Tuning a minibinder against a bacterial prolyl isomerase

The target is a peptidyl-prolyl cis-trans isomerase from Bacteroidota: MKIGTNKVVALSYTLVVDGDVMETVTADKPMEFIFGTGYLLPKFEENVANKEVGDSFDFKLTALEGYGEENEDAIVELPKDMFMIEGKIEDGLLTVGNVLPMQDSDGNRLQGTIDEIKEDVVVMNFNHPLAGADLHFTGVVVAVREASQQELTKGLHGEKEESSCSTSGGCSGCSGCE

The starting design is a 75-residue minibinder: MKKRKFYFLENAEGLEEFYEDMKKRRNFYFLKLRKVLKKKGGKNPEEIDKYYEEWLKKFGKILKRLIKERAKYEQ

Structure prediction before any mutation:
Amino acid sequence: MKIGTNKVVALSYTLVVDGDVMETVTADKPMEFIFGTGYLLPKFEENVANKEVGDSFDFKLTALEGYGEENEDAIVELPKDMFMIEGKIEDGLLTVGNVLPMQDSDGNRLQGTIDEIKEDVVVMNFNHPLAGADLHFTGVVVAVREASQQELTKGLHGEKEESSCSTSGGCSGCSGCE
Amino acid sequence: MKKRKFYFLENAEGLEEFYEDMKKRRNFYFLKLRKVLKKKGGKNPEEIDKYYEEWLKKFGKILKRLIKERAKYEQ
Repeated sequence: MKIGTNKVVALSYTLVVDGDVMETVTADKPMEFIFGTGYLLPKFEENVANKEVGDSFDFKLTALEGYGEENEDAIVELPKDMFMIEGKIEDGLLTVGNVLPMQDSDGNRLQGTIDEIKEDVVVMNFNHPLAGADLHFTGVVVAVREASQQELTKGLHGEKEESSCSTSGGCSGCSGCE
Repeated sequence: MKKRKFYFLENAEGLEEFYEDMKKRRNFYFLKLRKVLKKKGGKNPEEIDKYYEEWLKKFGKILKRLIKERAKYEQ
């Protein structure tokens, strides 16, 4: 059975960015998704299309094929005093490179990375962590089967508000944790 | 026109969820920090790896303390 639209696909893979292993998904706990639903990167799906169980894959996506380039509109200056808790900012909380849990005015949970620390503000970056990155995927097709009508309607795991962070699919386009 | 506003997530449940995710996806969080450190320059790969381990330990202590303090006010 070949990977194609409305198939449930299970993959094992390793994602490498800039020579660093970002994610390893083993065959005993594969990543599952429904092909052709738009949850994953389109260029990822193109590279695994028509493969069968036991086939390997090895491909690279450019940043544009991946999560795109960084958007400057998602990089903002925030006042440092926003991070005060009981009149103080914890030592080390505001450090370049820290990822902090944030919310927007609509209550959406976000993750922001501190790019720069200025006198009264921090430069917070809300871009996807893989924005601007070339992605190298290698792996194996673990399983392919037809999706049920119920899976096509409600998704593989019946997506609920704010999926737990234990649902991991580095290639998933789903905003489950946010 | 209304500007988009951002807030630090201040409740213990949200901080706890973030800390658990950070532990589960440690390599992903290292990538973000590594990107920032490479822009600064001046560190070789071994120095960057050592910095990550020290940073993760320090930041983990900060998050645990914040979770504990927030839990006191939410009971």

The binder's short strand and flanking loops pair backbone to backbone with target P101, Q103 and S105. Its three helices cover the surrounding surface, including target G97 to L100, Q111 and P129. All structures and binding outcomes here come from prediction, not measurement. Mutations are always in the binder, and the partners they touch are in the target.

Q: Trial 1 is F28L+L31I+R34Y, in the second helix, where F28 rests on P129, L31 touches M22 and R34 grazes D20. Is the target predicted to be held more firmly?

A: No, about as firmly, so the start remains the running best. L28 keeps P129, I31 shifts to P129 and L130, and Y34 hydrogen-bonds to D20 and lies against M22. These changes may offset one another.

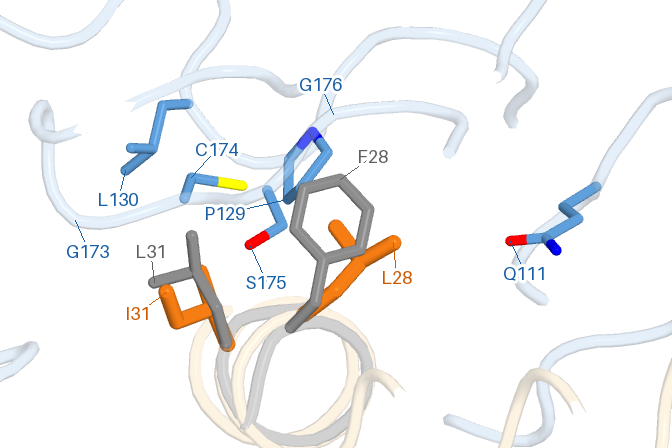
F28L+L31I near target P129 and L130, with old side chains gray, new ones orange and target residues blue. Only one of the repeated predictions is pictured each time, with dashes for its possible hydrogen bonds; the description keeps to bonds found in a majority of the models.

Q: Trial 2 is K5Q, at a loop residue whose backbone bonds to that of S105. Does it hurt or help predicted binding?

A: Neither, and it is set aside. Glutamine keeps the same bond, which probably depends little on the side chain.

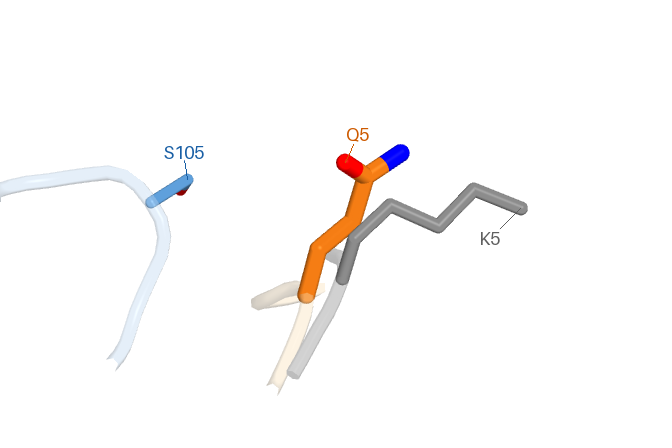
K5Q beside target S105.

Q: Trial 3 is F59Y, in the third helix, where F59 sits against L93, N98 and L100. Is the modelled binder better or worse?

A: Better, and it becomes the running best. Y59 keeps N98, leaves the two leucines and hydrogen-bonds to the backbone of V99. The added hydroxyl likely anchors the ring at the edge of that target strand.

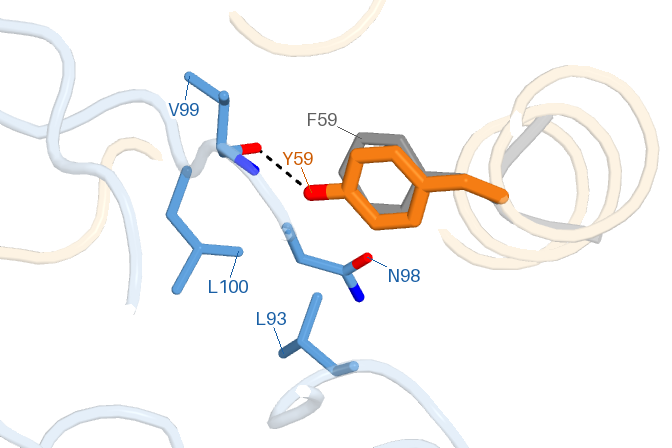
F59Y among target L93, N98, V99 and L100.

Q: Trial 4 is K35R. In the second helix, K35 forms a salt bridge with E70 and bonds to the backbones of P129 and A131. Is arginine expected to help or hurt?

A: It hurts badly and is dropped. R35 pairs with D18 instead, and the distant salt bridge from binder R4 to D104 disappears. In these surroundings, the longer side chain may disturb how the binder sits.

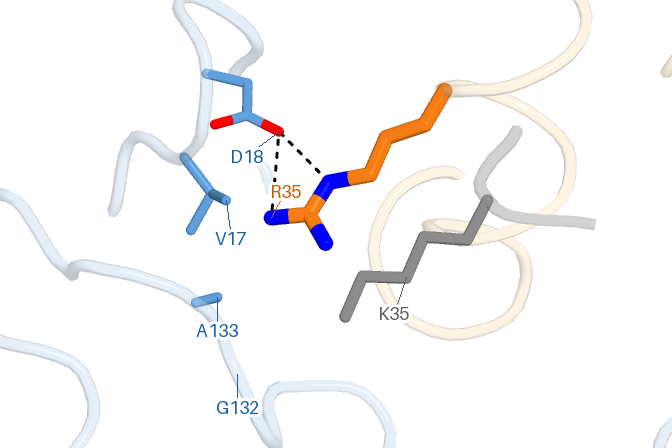
K35R near target V17, D18, G132 and A133.

Q: Trial 5 is E10A+K24D+R25M. Loop residue E10 touches I85, while K24 and R25, where the first helix ends, have no lasting partner. Would the set be worth keeping?

A: No, predicted binding falls sharply. A10 still touches I85, and the other two remain unpaired. Binder K32 loses a bond to Q111, but the contacts hardly explain so large a drop.

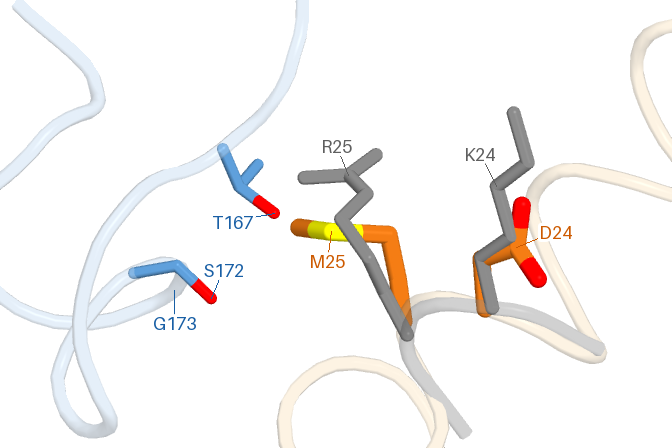
K24D+R25M with target T167, S172 and G173.

Q: Trial 6 is K32A+K35R+V36A, in the second helix. K32 touches V99 and P129 and bonds to Q111, K35 holds E70 and the P129 loop, and V36 meets V96 and G97. Is a firmer grip predicted?

A: Yes, and this is the new running best. A32 fits against T113 and P129, and A36 only brushes the target. R35 now lies on P129 and bonds to the H128 backbone, while binder R25 gains a bond to Q111. Since K35R alone fares badly, the smaller neighbours may give arginine room, though neither alanine is tested separately.

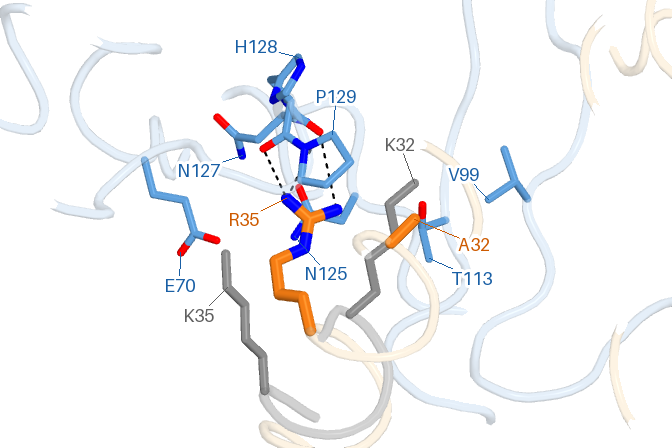
K32A+K35R around target T113, H128 and P129.

Q: Trial 7 is L9R+F18Q+I62T. L9 bonds to the P101 backbone and touches M102 and R109, F18 covers V99 to P101 and Q111, and I62 meets G92. Does this hurt or help in the model?

A: Neither, so it is not kept. R9 preserves the backbone bond but brings positive charge near R109. Q18 bonds to Q111 and the V99 backbone, and T62 to the D91 backbone. The new bonds may just balance repulsion and lost hydrophobic contact.

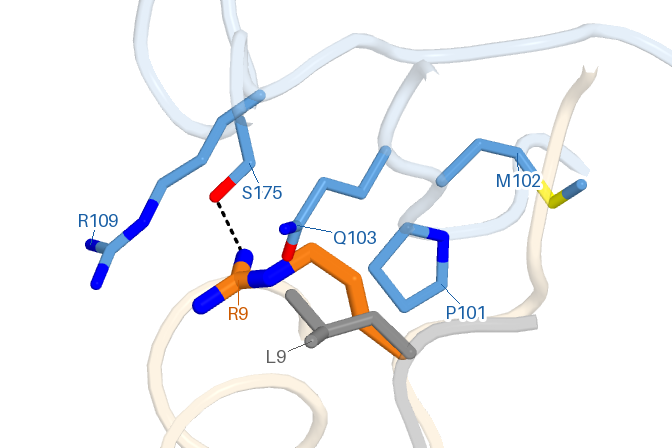
L9R beside target P101, M102, Q103 and R109.

Q: Trial 8 is D21F, in the first helix, where D21 hydrogen-bonds to Q111. Is the result a better or worse binder?

A: It is predicted to be far worse and is discarded. F21 leans on Q111 without bonding, and binder R25 and Y29 lose their bonds to it too. The ring seems to break up a polar network around this glutamine.

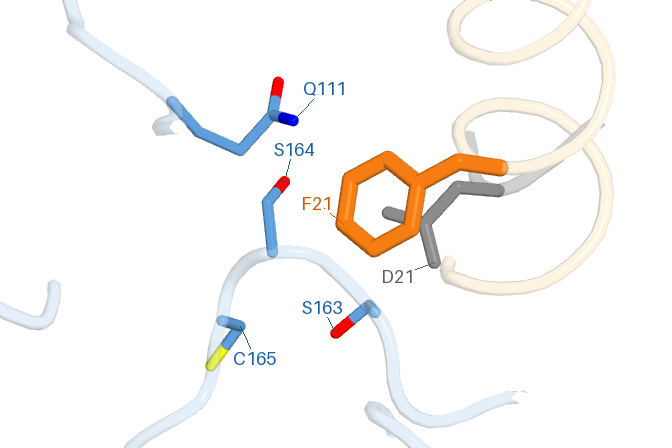
D21F beside target Q111.

Q: Trial 9 is R34K. In the running best, R34 forms a salt bridge with D20 and lies on M22. Does lysine help or hurt?

A: It hurts predicted binding, so arginine stays. K34 holds neither partner, suggesting that positive charge is not enough without reach or a broad, flat end.

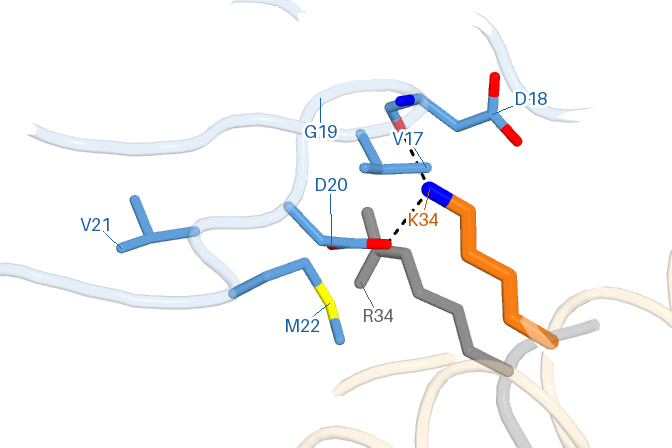
R34K near target D20 and M22.

Q: Trial 10 is R25A+L33Q+R70Q. R25 bonds to Q111, L33 rests on G97, and R70, in the third helix, skims I85 and E86. Are these worth adopting?

A: No, computed binding declines. Q33 keeps G97 and Q70 settles on I85, but A25 cannot reach Q111. That lost bond is a plausible cause, though the other mutations may contribute.

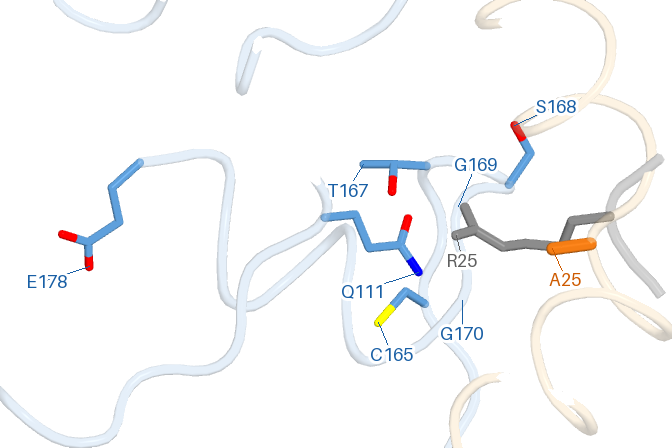
R25A with target Q111 and G170.

Q: Trial 11 is Y59S, replacing the tyrosine that touches N98 and bonds to the V99 backbone. Does the modelled hold tighten?

A: No, it loosens, and tyrosine stays. S59 scarcely reaches N98. A hydroxyl apparently helps here only when a large side chain carries it to the target.

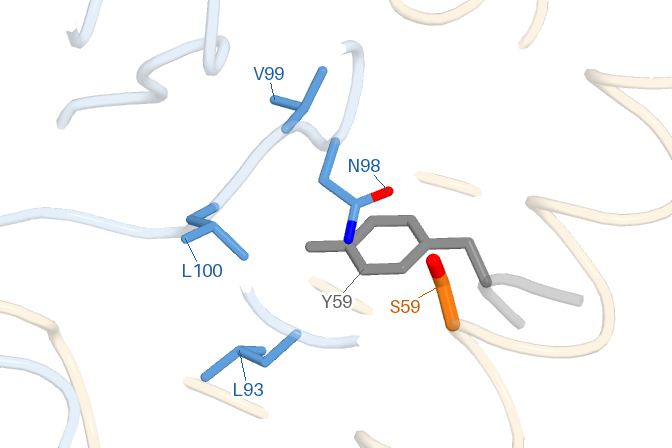
Y59S facing target N98 and V99.

Q: Trial 12 is R25V, a lone change to the loop arginine that bonds to Q111. Does it hurt or help?

A: It hurts predicted binding and is left out. V25 finds no stable partner, and binder D21 also loses its bond to Q111. This supports a role for R25 in that network in the running best.

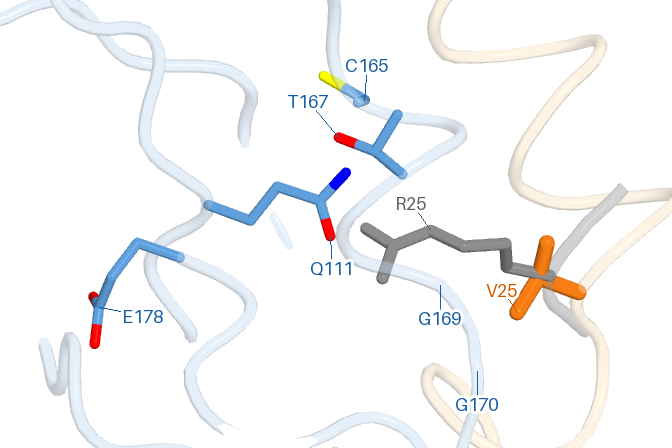
R25V with target Q111, C165 and T167.

Q: Trial 13 is E10P+K38I+K39G. E10 touches I85, while in the second helix K38 forms a salt bridge with D20, and K39 with E70 and D115. Is the binder expected to be better or worse?

A: Much worse, so none is kept. P10 and G39 lose their partners, and I38 only grazes D20. Losing the lysines' pairing with this acidic surface is a likely cost, and proline and glycine could also unsettle the backbone.

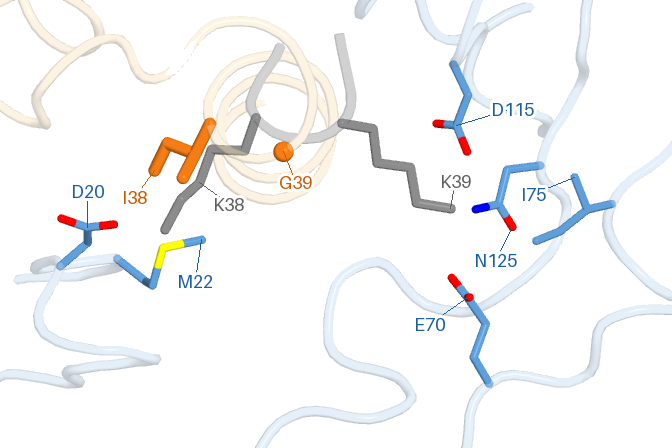
K38I+K39G near target D20, E70 and D115.

Q: Trial 14 is L15A+R25Q+N27F. L15, in the first helix, brushes P101, R25 bonds to Q111, and N27, in the second, bonds to E23. Do they help or hurt?

A: They hurt predicted binding greatly and are dropped. A15 and Q25 have no lasting contacts, and F27 lies on M22 and E23 without the hydrogen bond. Losing R25 may again matter, but the blame cannot be divided.

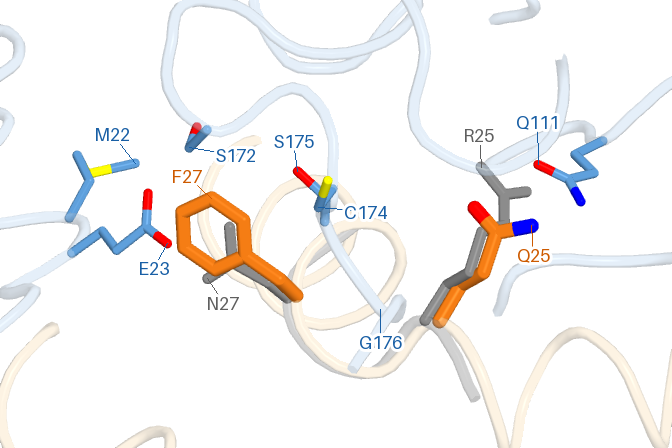
R25Q+N27F with target M22, E23 and Q111.

Q: Trial 15 is N27L+F28Y+R34Y. N27 bonds to E23, F28 rests on P129, and R34 engages D20 and M22. Would these be worth keeping?

A: Yes, predicted binding improves, giving a new running best. L27 touches E23, Y28 keeps P129, Y34 bonds to D20 while covering M22, and binder F30 now meets M22 too. Fuller packing around that methionine may explain it. R34Y also appears in the neutral first trial, so it cannot take sole credit.

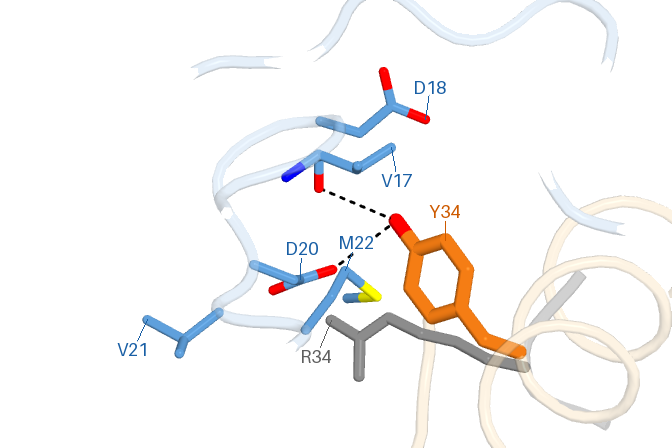
R34Y beside target D20 and M22.

The overall best carries N27L+F28Y+K32A+R34Y+K35R+V36A+F59Y and is predicted to bind far better than the start, with a confidently modelled interface: MKKRKFYFLENAEGLEEFYEDMKKRRLYYFLALYRALKKKGGKNPEEIDKYYEEWLKKYGKILKRLIKERAKYEQ

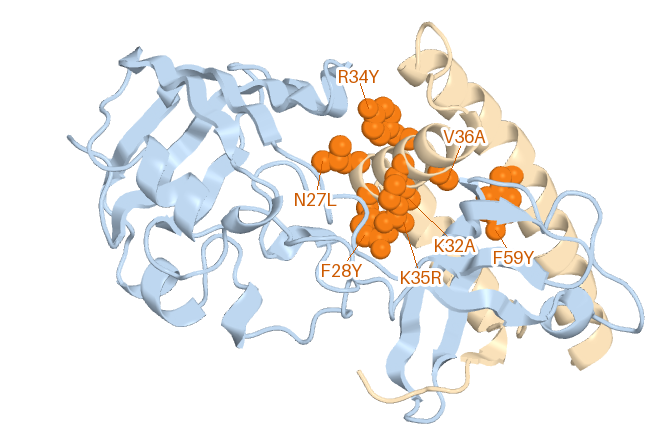
The final complex, with the target pale blue, the binder pale orange and side chains that differ from the start as orange spheres.

The predictions favor a binder that keeps its backbone pairing with target P101, Q103 and S105. Binder F6 and F8 cover hydrophobic target residues such as L78, F83 and L110 throughout, though neither is varied. At binder position 59, tyrosine is preferred for reaching the V99 backbone. Target Q111 appears to want polar partners, supplied by binder D21, R25 and Y29.

Along the second helix, the models favor a long or aromatic hydrogen-bond donor at 34 for target D20 and M22, and probably lysines at 38 and 39 for the acidic surface. Arginine at 35 succeeds only alongside alanines at 32 and 36. They argue against phenylalanine at 21, replacing R25, lysine at 34 and serine at 59.